A Minibinder for the Small Subunit of Marinomonas Nitrite Reductase

The target is the small subunit of the NAD(P)H-dependent nitrite reductase of Marinomonas, or possibly one domain of it. The binder is a three-helix miniprotein of 72 residues. All structures and changes in binding described here come from computation rather than measurement.

Target sequence: MTTRWTVLCEQADLIEGAGIAAMLDGQQLALFYVPESEQKVFAISNWDPIGKANVLSRGLLANLKDQWSVASPLYKQHYELLSGQCLEEEGVQIPTWSVKLETGKVLVACE

Starting binder sequence: GELSEEEMILIIIKANYDFLKQLKRNYKKNKKKLEEYKEMTLEELREILLDYFGEEKKEEVEKIIEKMRNAV

The target's site combines a strand surface around Ala21, Ala22 and Met23 with loops bearing Trp47, Ala53, Val55, Pro73, Leu74 and Tyr75. Polar groups come from its Asp13, Gln28, Asn54 and Arg58. The binder's first helix spans loops and strands, while its second helix reaches from target Met23 to the loop around Ala53. Each trial mutates the best design so far, called the reference, and is judged against it.

In the first trial, the F19P variant is predicted to bind far less tightly than the starting design. Phe19, in the binder's first helix, rests against target Ala21, Ala22, Met23 and Gln28, whereas the proline variant cannot be placed reliably on the target. Proline offers less nonpolar surface and lacks the amide hydrogen a helix needs, so it probably disturbs both contact and fold. The mutation is discarded.

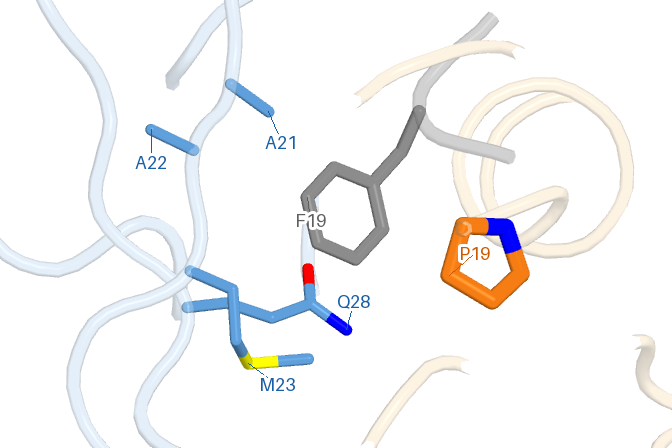
F19P overlaid on the reference pose, with the old side chain gray, the new one orange, and target Ala21, Ala22, Met23 and Gln28 blue. Here and below, any dashes link polar atoms that lie close in one sampled model; some don't hold up in repeat predictions, and the text doesn't count them.

Should I12L/D18E/F19T/Y52Q be made, predicted recognition deteriorates sharply, so the reference stands. The binder shifts, and its residue 12 keeps target Leu74 but loses Ala53 and Val55. Its residues 18 and 19 give up the salt bridge to target Arg58 and the strand packing, respectively, and residue 52 loses its hydrogen bond to the target Gly51 backbone. No single loss can be blamed.

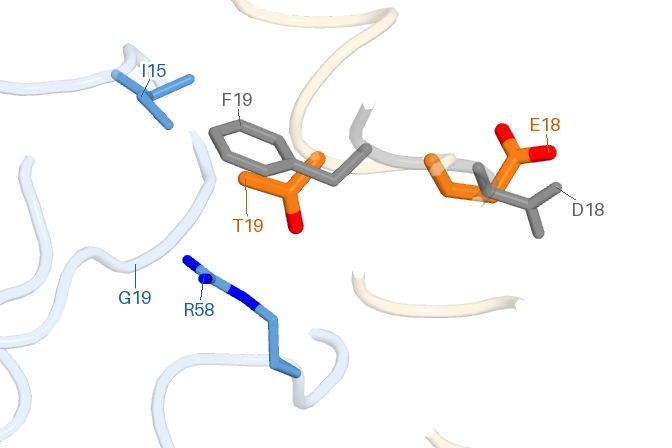
F19T and D18E with target Ile15, Gly19 and Arg58, the reference overlaid on the variant's pose.

F19L counts as a gain in predicted binding and becomes the reference. Binder Leu19 still touches target Ala21, Ala22 and Gln28, though no longer Met23. Along the same helix, Asn16 gains a hydrogen bond to the target Asn54 backbone, while Gln22 and Asn26 meet target Asp13 and Cys9, respectively. A smaller side chain that remains nonpolar and suits a helix may let this whole face settle more closely.

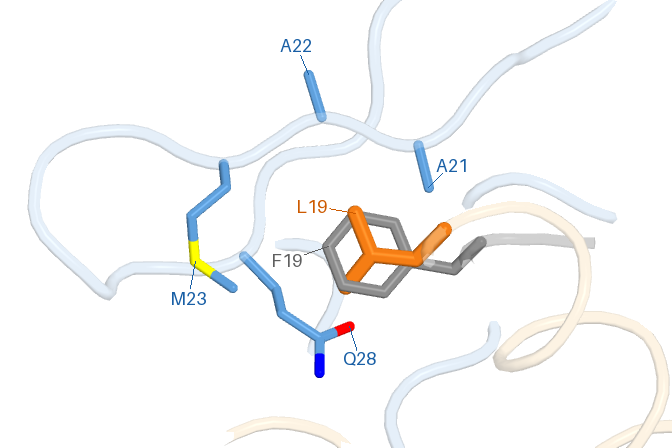
F19L with target Ala21, Ala22, Met23 and Gln28.

With G1A/M8I/I11T/N26D, modelled binding suffers, and the set is dropped. Binder Ala1 only grazes target Lys76, and residues 8 and 11 keep their partners around target Leu74. Binder Asn26 had bonded to the target Leu8 backbone and touched Cys9; aspartate instead brings a negative charge near target Asp13. Binder Leu3 and Gln22 also lose their packing. Repulsion is a plausible contributor, although the trial does not isolate it.

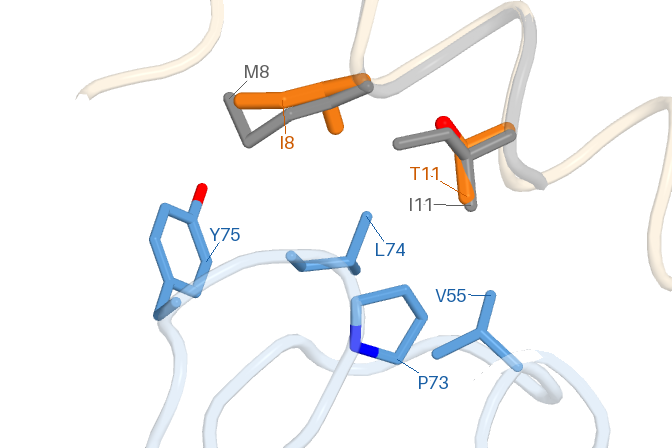
I11T and M8I with target Val55, Pro73, Leu74 and Tyr75.

The A15P variant is expected to bind much more weakly than the reference and is rejected. Binder Ala15 sits against target Val55 and Arg58, and with proline there, no dependable binding arrangement emerges. As at position 19, distortion of the first helix is the likely cause.

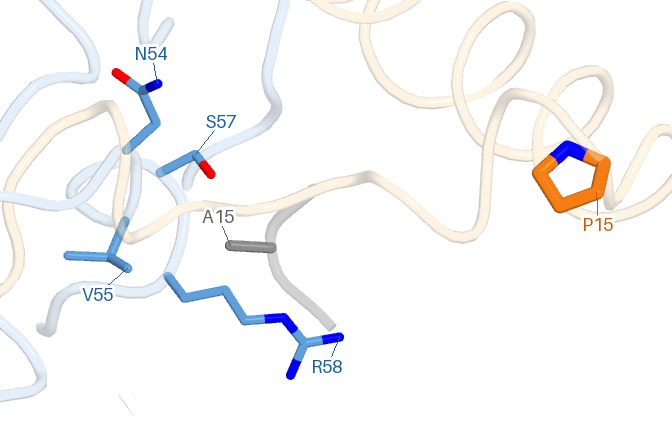
A15P overlaid on the reference pose, with target Asn54, Val55, Ser57 and Arg58.

If M8K/N16H/N26T/E44Q is introduced, computed recognition improves, and all four mutations join F19L in the reference. Binder Lys8 lies against target Leu74 and Tyr75 as methionine did, but adds a hydrogen bond to Tyr75, a dual role suited to its hydrocarbon stem and polar tip. Binder His16 trades a bond to the target Asn54 backbone for one to Gln28, while resting against Asn54. Binder Gln44 replaces glutamate's bond to target Asn54 with bonds to Gln28 and the Gly26 backbone; its amide can donate as well as accept. Binder Thr26 retains the bond to target Leu8 but leaves Cys9.

Elsewhere, binder Tyr37 bonds to the target Asp25 backbone, and binder Ile11 reaches target Val55. Against this, binder Lys14 approaches the like-charged target Arg58, binder Arg25 loses its salt bridge to target Asp13, and binder Ile12 and Leu23 leave target Leu74 and Met23, respectively. The new hydrogen bonds may outweigh these costs, but the credit belongs to the set.

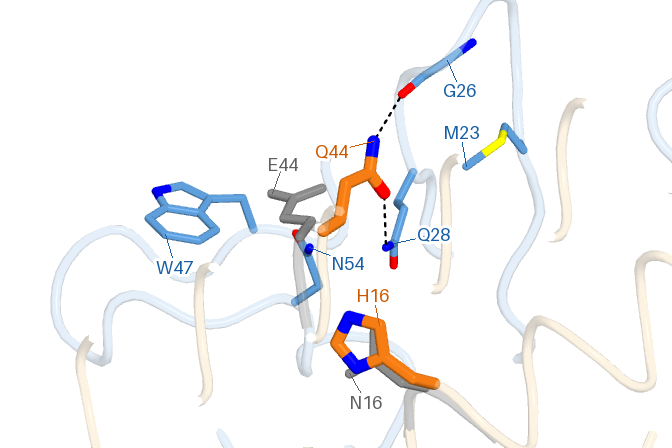
E44Q and N16H with target Met23, Gly26, Gln28, Trp47 and Asn54.

K58R rates as neutral for predicted binding and is not retained. This position in the binder's third helix makes no lasting target contact with either side chain. The bond from binder Tyr52 to target Gly51 disappears without evident cost.

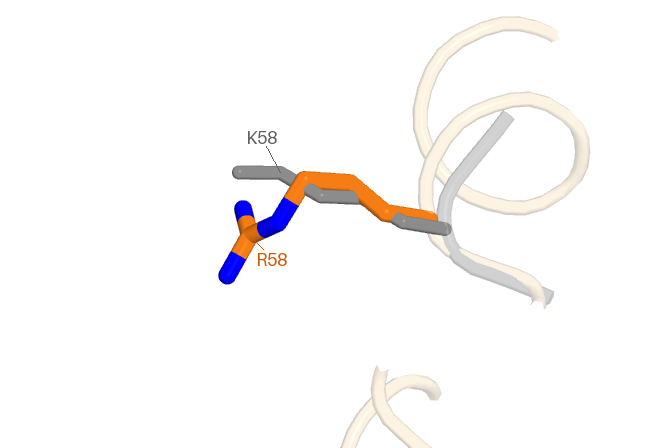
K58R, with no target residue near enough to draw.

In the case of L3V/K8M/Q44I/D51L, predicted binding suffers heavily, and the reference is kept. Binder Val3 only brushes target Leu74, where leucine had packed, and binder Met8 lacks the bond to target Tyr75. Binder Ile44 cannot reproduce glutamine's bonds to target Gly26 and Gln28, and binder His16 also releases Gln28. Binder Leu51 gains packing against target Lys52 and binder Arg25 regains its salt bridge, but these apparently cannot compensate.

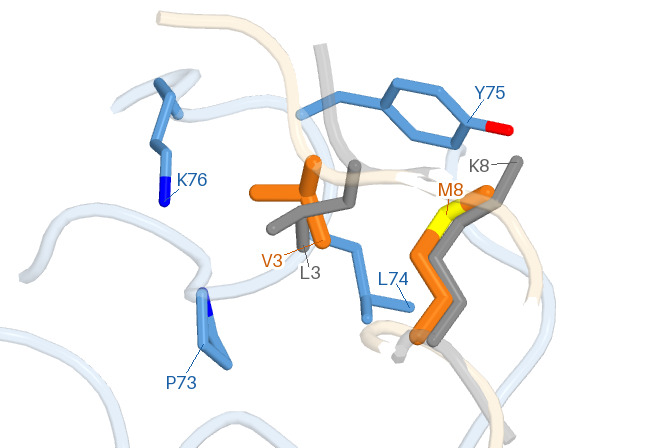
K8M and L3V with target Pro73, Leu74, Tyr75 and Lys76.

The L19H variant is computed to bind far less tightly and is set aside. The binder adopts a different pose, with His19 against target Arg58 instead of Ala21, Ala22 and Gln28. Polar imidazole is probably a poor match for an alanine surface that accepts phenylalanine and prefers leucine.

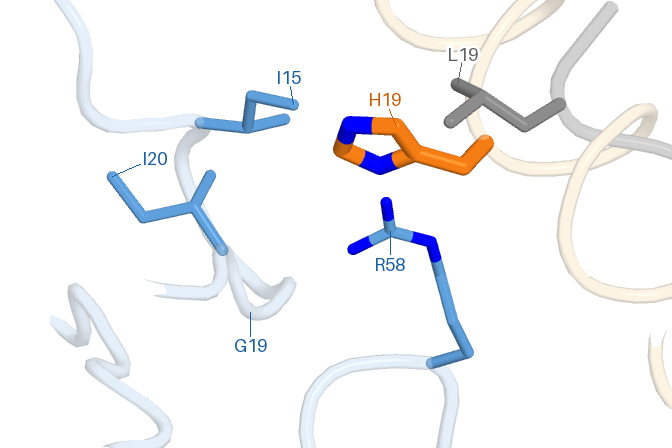
L19H with target Ile15, Gly19, Ile20 and Arg58, the reference overlaid on the variant's pose.

Should A71V be made, recognition is expected to continue essentially unaltered. Neither side chain, near the end of the binder's third helix, engages the target steadily, and alanine stays.

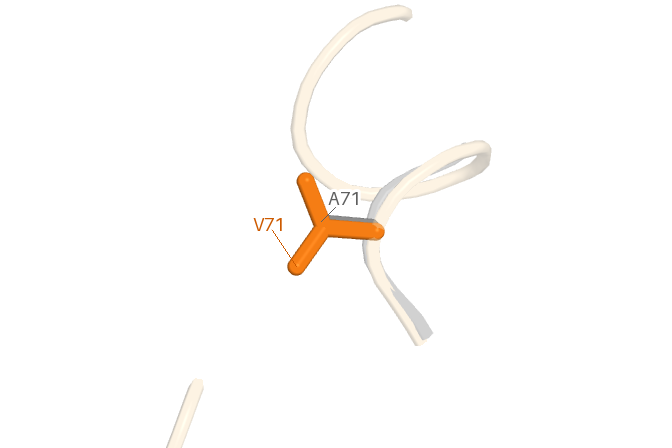
A71V, with no target residue near enough to draw.

R25K counts as neutral for modelled binding and is not adopted. In the reference, binder Arg25 only skims target Asp13, and lysine preserves both the charge and that marginal contact.

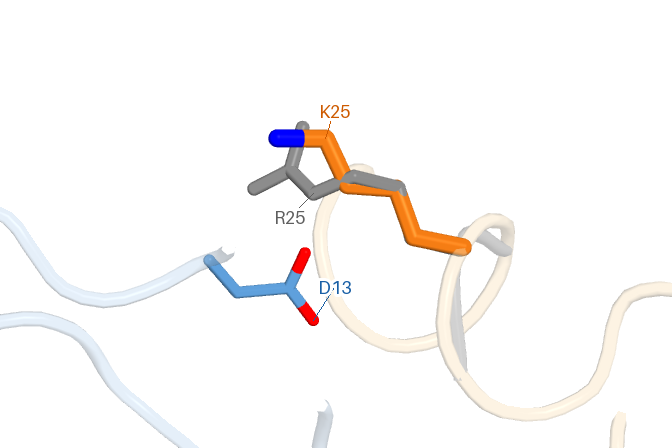
R25K with target Asp13.

As for D18E, predicted binding is about the same, and aspartate remains. Binder Asp18 forms a salt bridge with target Arg58, which the longer glutamate scarcely contacts. The bridge may therefore contribute little, as often happens when water competes for charged groups.

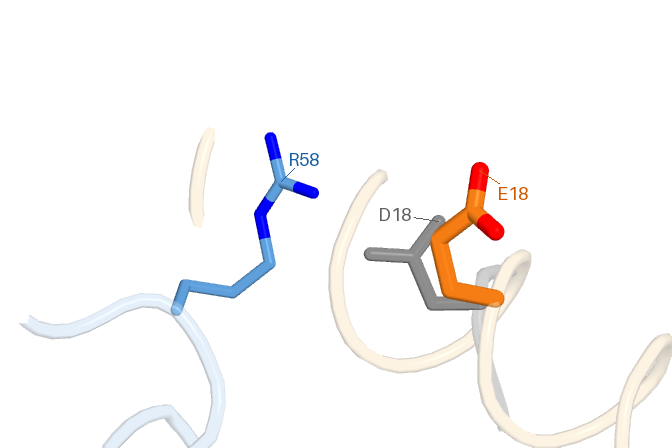
D18E with target Arg58.

The K8R/L19F/Y27M/Q44N variant is predicted to bind much less tightly and is discarded. Binder Arg8 keeps its packing but bonds to the target Leu74 backbone instead of Tyr75. Binder Phe19 leaves target Ala22 and reaches Met23 and Asn46, while binder residue 27 stays peripheral. Binder Asn44, a methylene shorter than glutamine, loses the bonds to target Gly26 and Gln28. Some new packing appears along the first helix, but binder Ile11 and Ile12 leave target Val55, and binder Leu3 leaves target Leu74. Extra bulk at 19 and shorter reach at 44 may both matter.

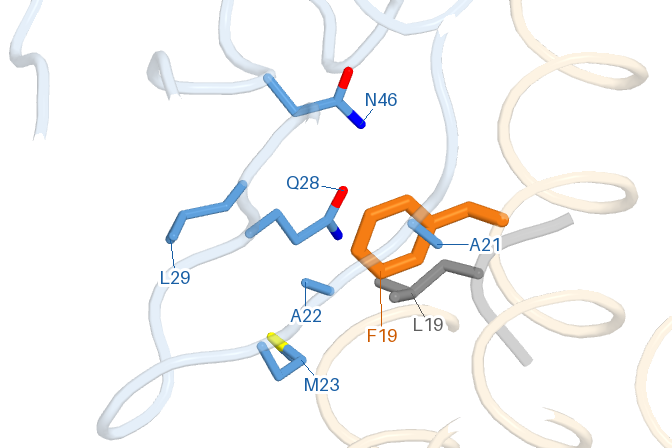
L19F with target Ala21, Ala22, Met23, Gln28, Leu29 and Asn46.

If K8M/L19F/T26N/Q44E is introduced, modelled recognition deteriorates greatly, and the reference holds. This variant is the starting binder with only N16H retained. Binder Met8 lacks the bond to target Tyr75, and binder Asn26 hardly reaches target Leu8. Binder Phe19 regains target Met23 and binder Glu44 bonds to target Gln28 and Asn54, yet binder His16 and Gln22 lose their bonds to target Gln28 and Asp13, respectively. The histidine's bond thus seems to depend on the rest of the interface.

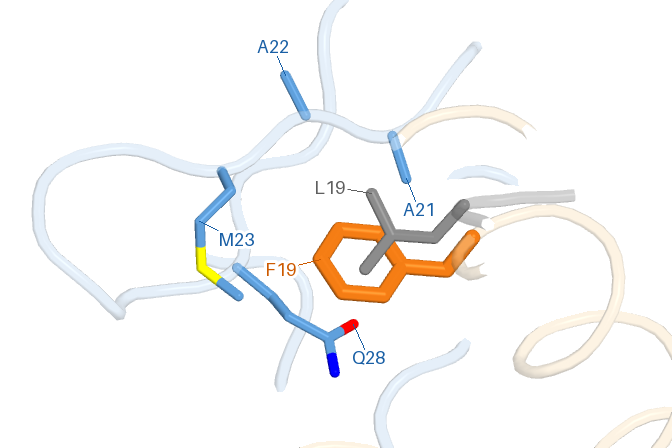
L19F with target Ala21, Ala22, Met23 and Gln28.

I11K/I12M/K14Q/Y37M amounts to a large loss in predicted binding and is rejected. The binder docks differently: its Lys11 keeps target Leu74 but loses Val55 and Pro73, and its Met12 leaves target Ala53 to lie against Val55, Arg58 and Pro73. Binder residue 37 abandons target Met23 and Asp25 for Ile15. Binder Gln14 removes the like-charge pairing with target Arg58, but also the contact. Placing a charge among nonpolar residues at position 11 is one possible cause among several.

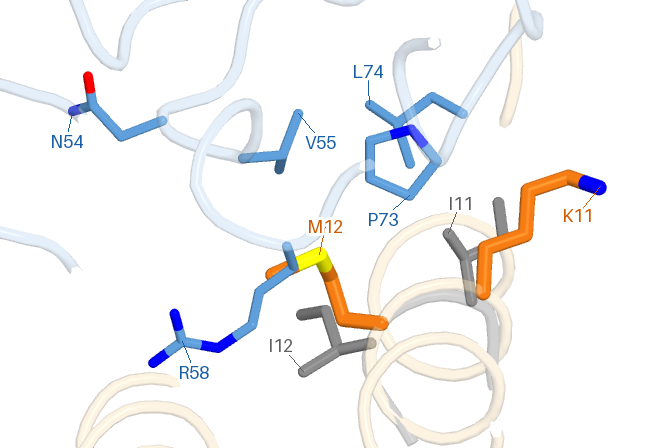
I12M and I11K with target Asn54, Val55, Arg58, Pro73 and Leu74, the reference overlaid on the variant's pose.

With I48M, computed binding suffers, so isoleucine stays. Methionine in the binder's second helix still meets target Trp47 and Ala53 but loses Asn54. Binder His16 parts from target Gln28 and Asn54, and binder Thr26 from target Leu8, although binder Gln22, Leu23 and Arg25 gain contacts. Branched isoleucine may seat the helices in a way that supports the hydrogen bonds.

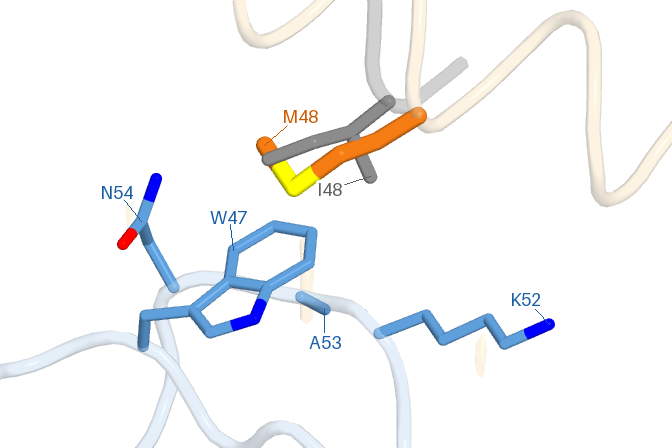
I48M with target Trp47, Lys52, Ala53 and Asn54.

The D51K variant is expected to bind about as tightly as the reference and is not carried forward. Asp51, in the binder's second helix, only grazes target Lys52, and lysine makes no steady contact, which probably explains why charge reversal is tolerated.

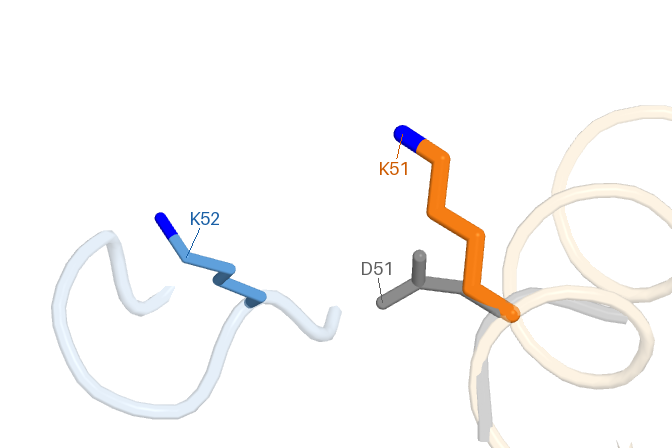
D51K with target Lys52.

The best design overall is M8K/N16H/F19L/N26T/E44Q. It has a confidently modelled interface and is predicted to bind far better than the starting design.

Final binder sequence: GELSEEEKILIIIKAHYDLLKQLKRTYKKNKKKLEEYKEMTLEQLREILLDYFGEEKKEEVEKIIEKMRNAV

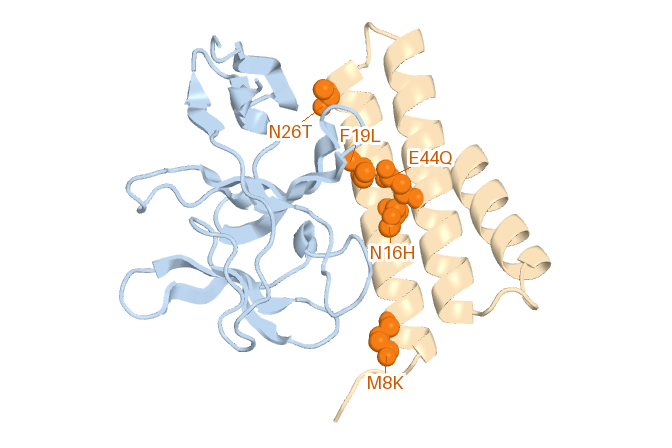
The final complex, with the target pale blue, the binder pale orange, and side chains that differ from the start as orange spheres.

For this target, the predictions favor an unbroken first helix with a largely nonpolar contact face. The clearest preference is for leucine at binder position 19, against target Ala21, Ala22 and Gln28. Binder Leu3, Ile11, Ile12 and Ala15 cover the patch around target Val55 and Leu74, while isoleucine at binder position 48 suits target Trp47, Ala53 and Asn54 better than methionine does.

Around this core, the predictions favor hydrogen-bonding side chains, though the evidence comes from grouped mutations: binder Lys8 for target Tyr75, binder His16 and Gln44 for target Gln28, and binder Thr26 and Tyr37 for the target backbone at Leu8 and Asp25. They disfavor proline at 15 or 19 and histidine or phenylalanine at 19. Less certainly, they disfavor polar residues at 11, aspartate at 26 and replacement of glutamine at 44. The single substitutions tried at binder positions 18, 25, 51, 58 and 71 make little predicted difference.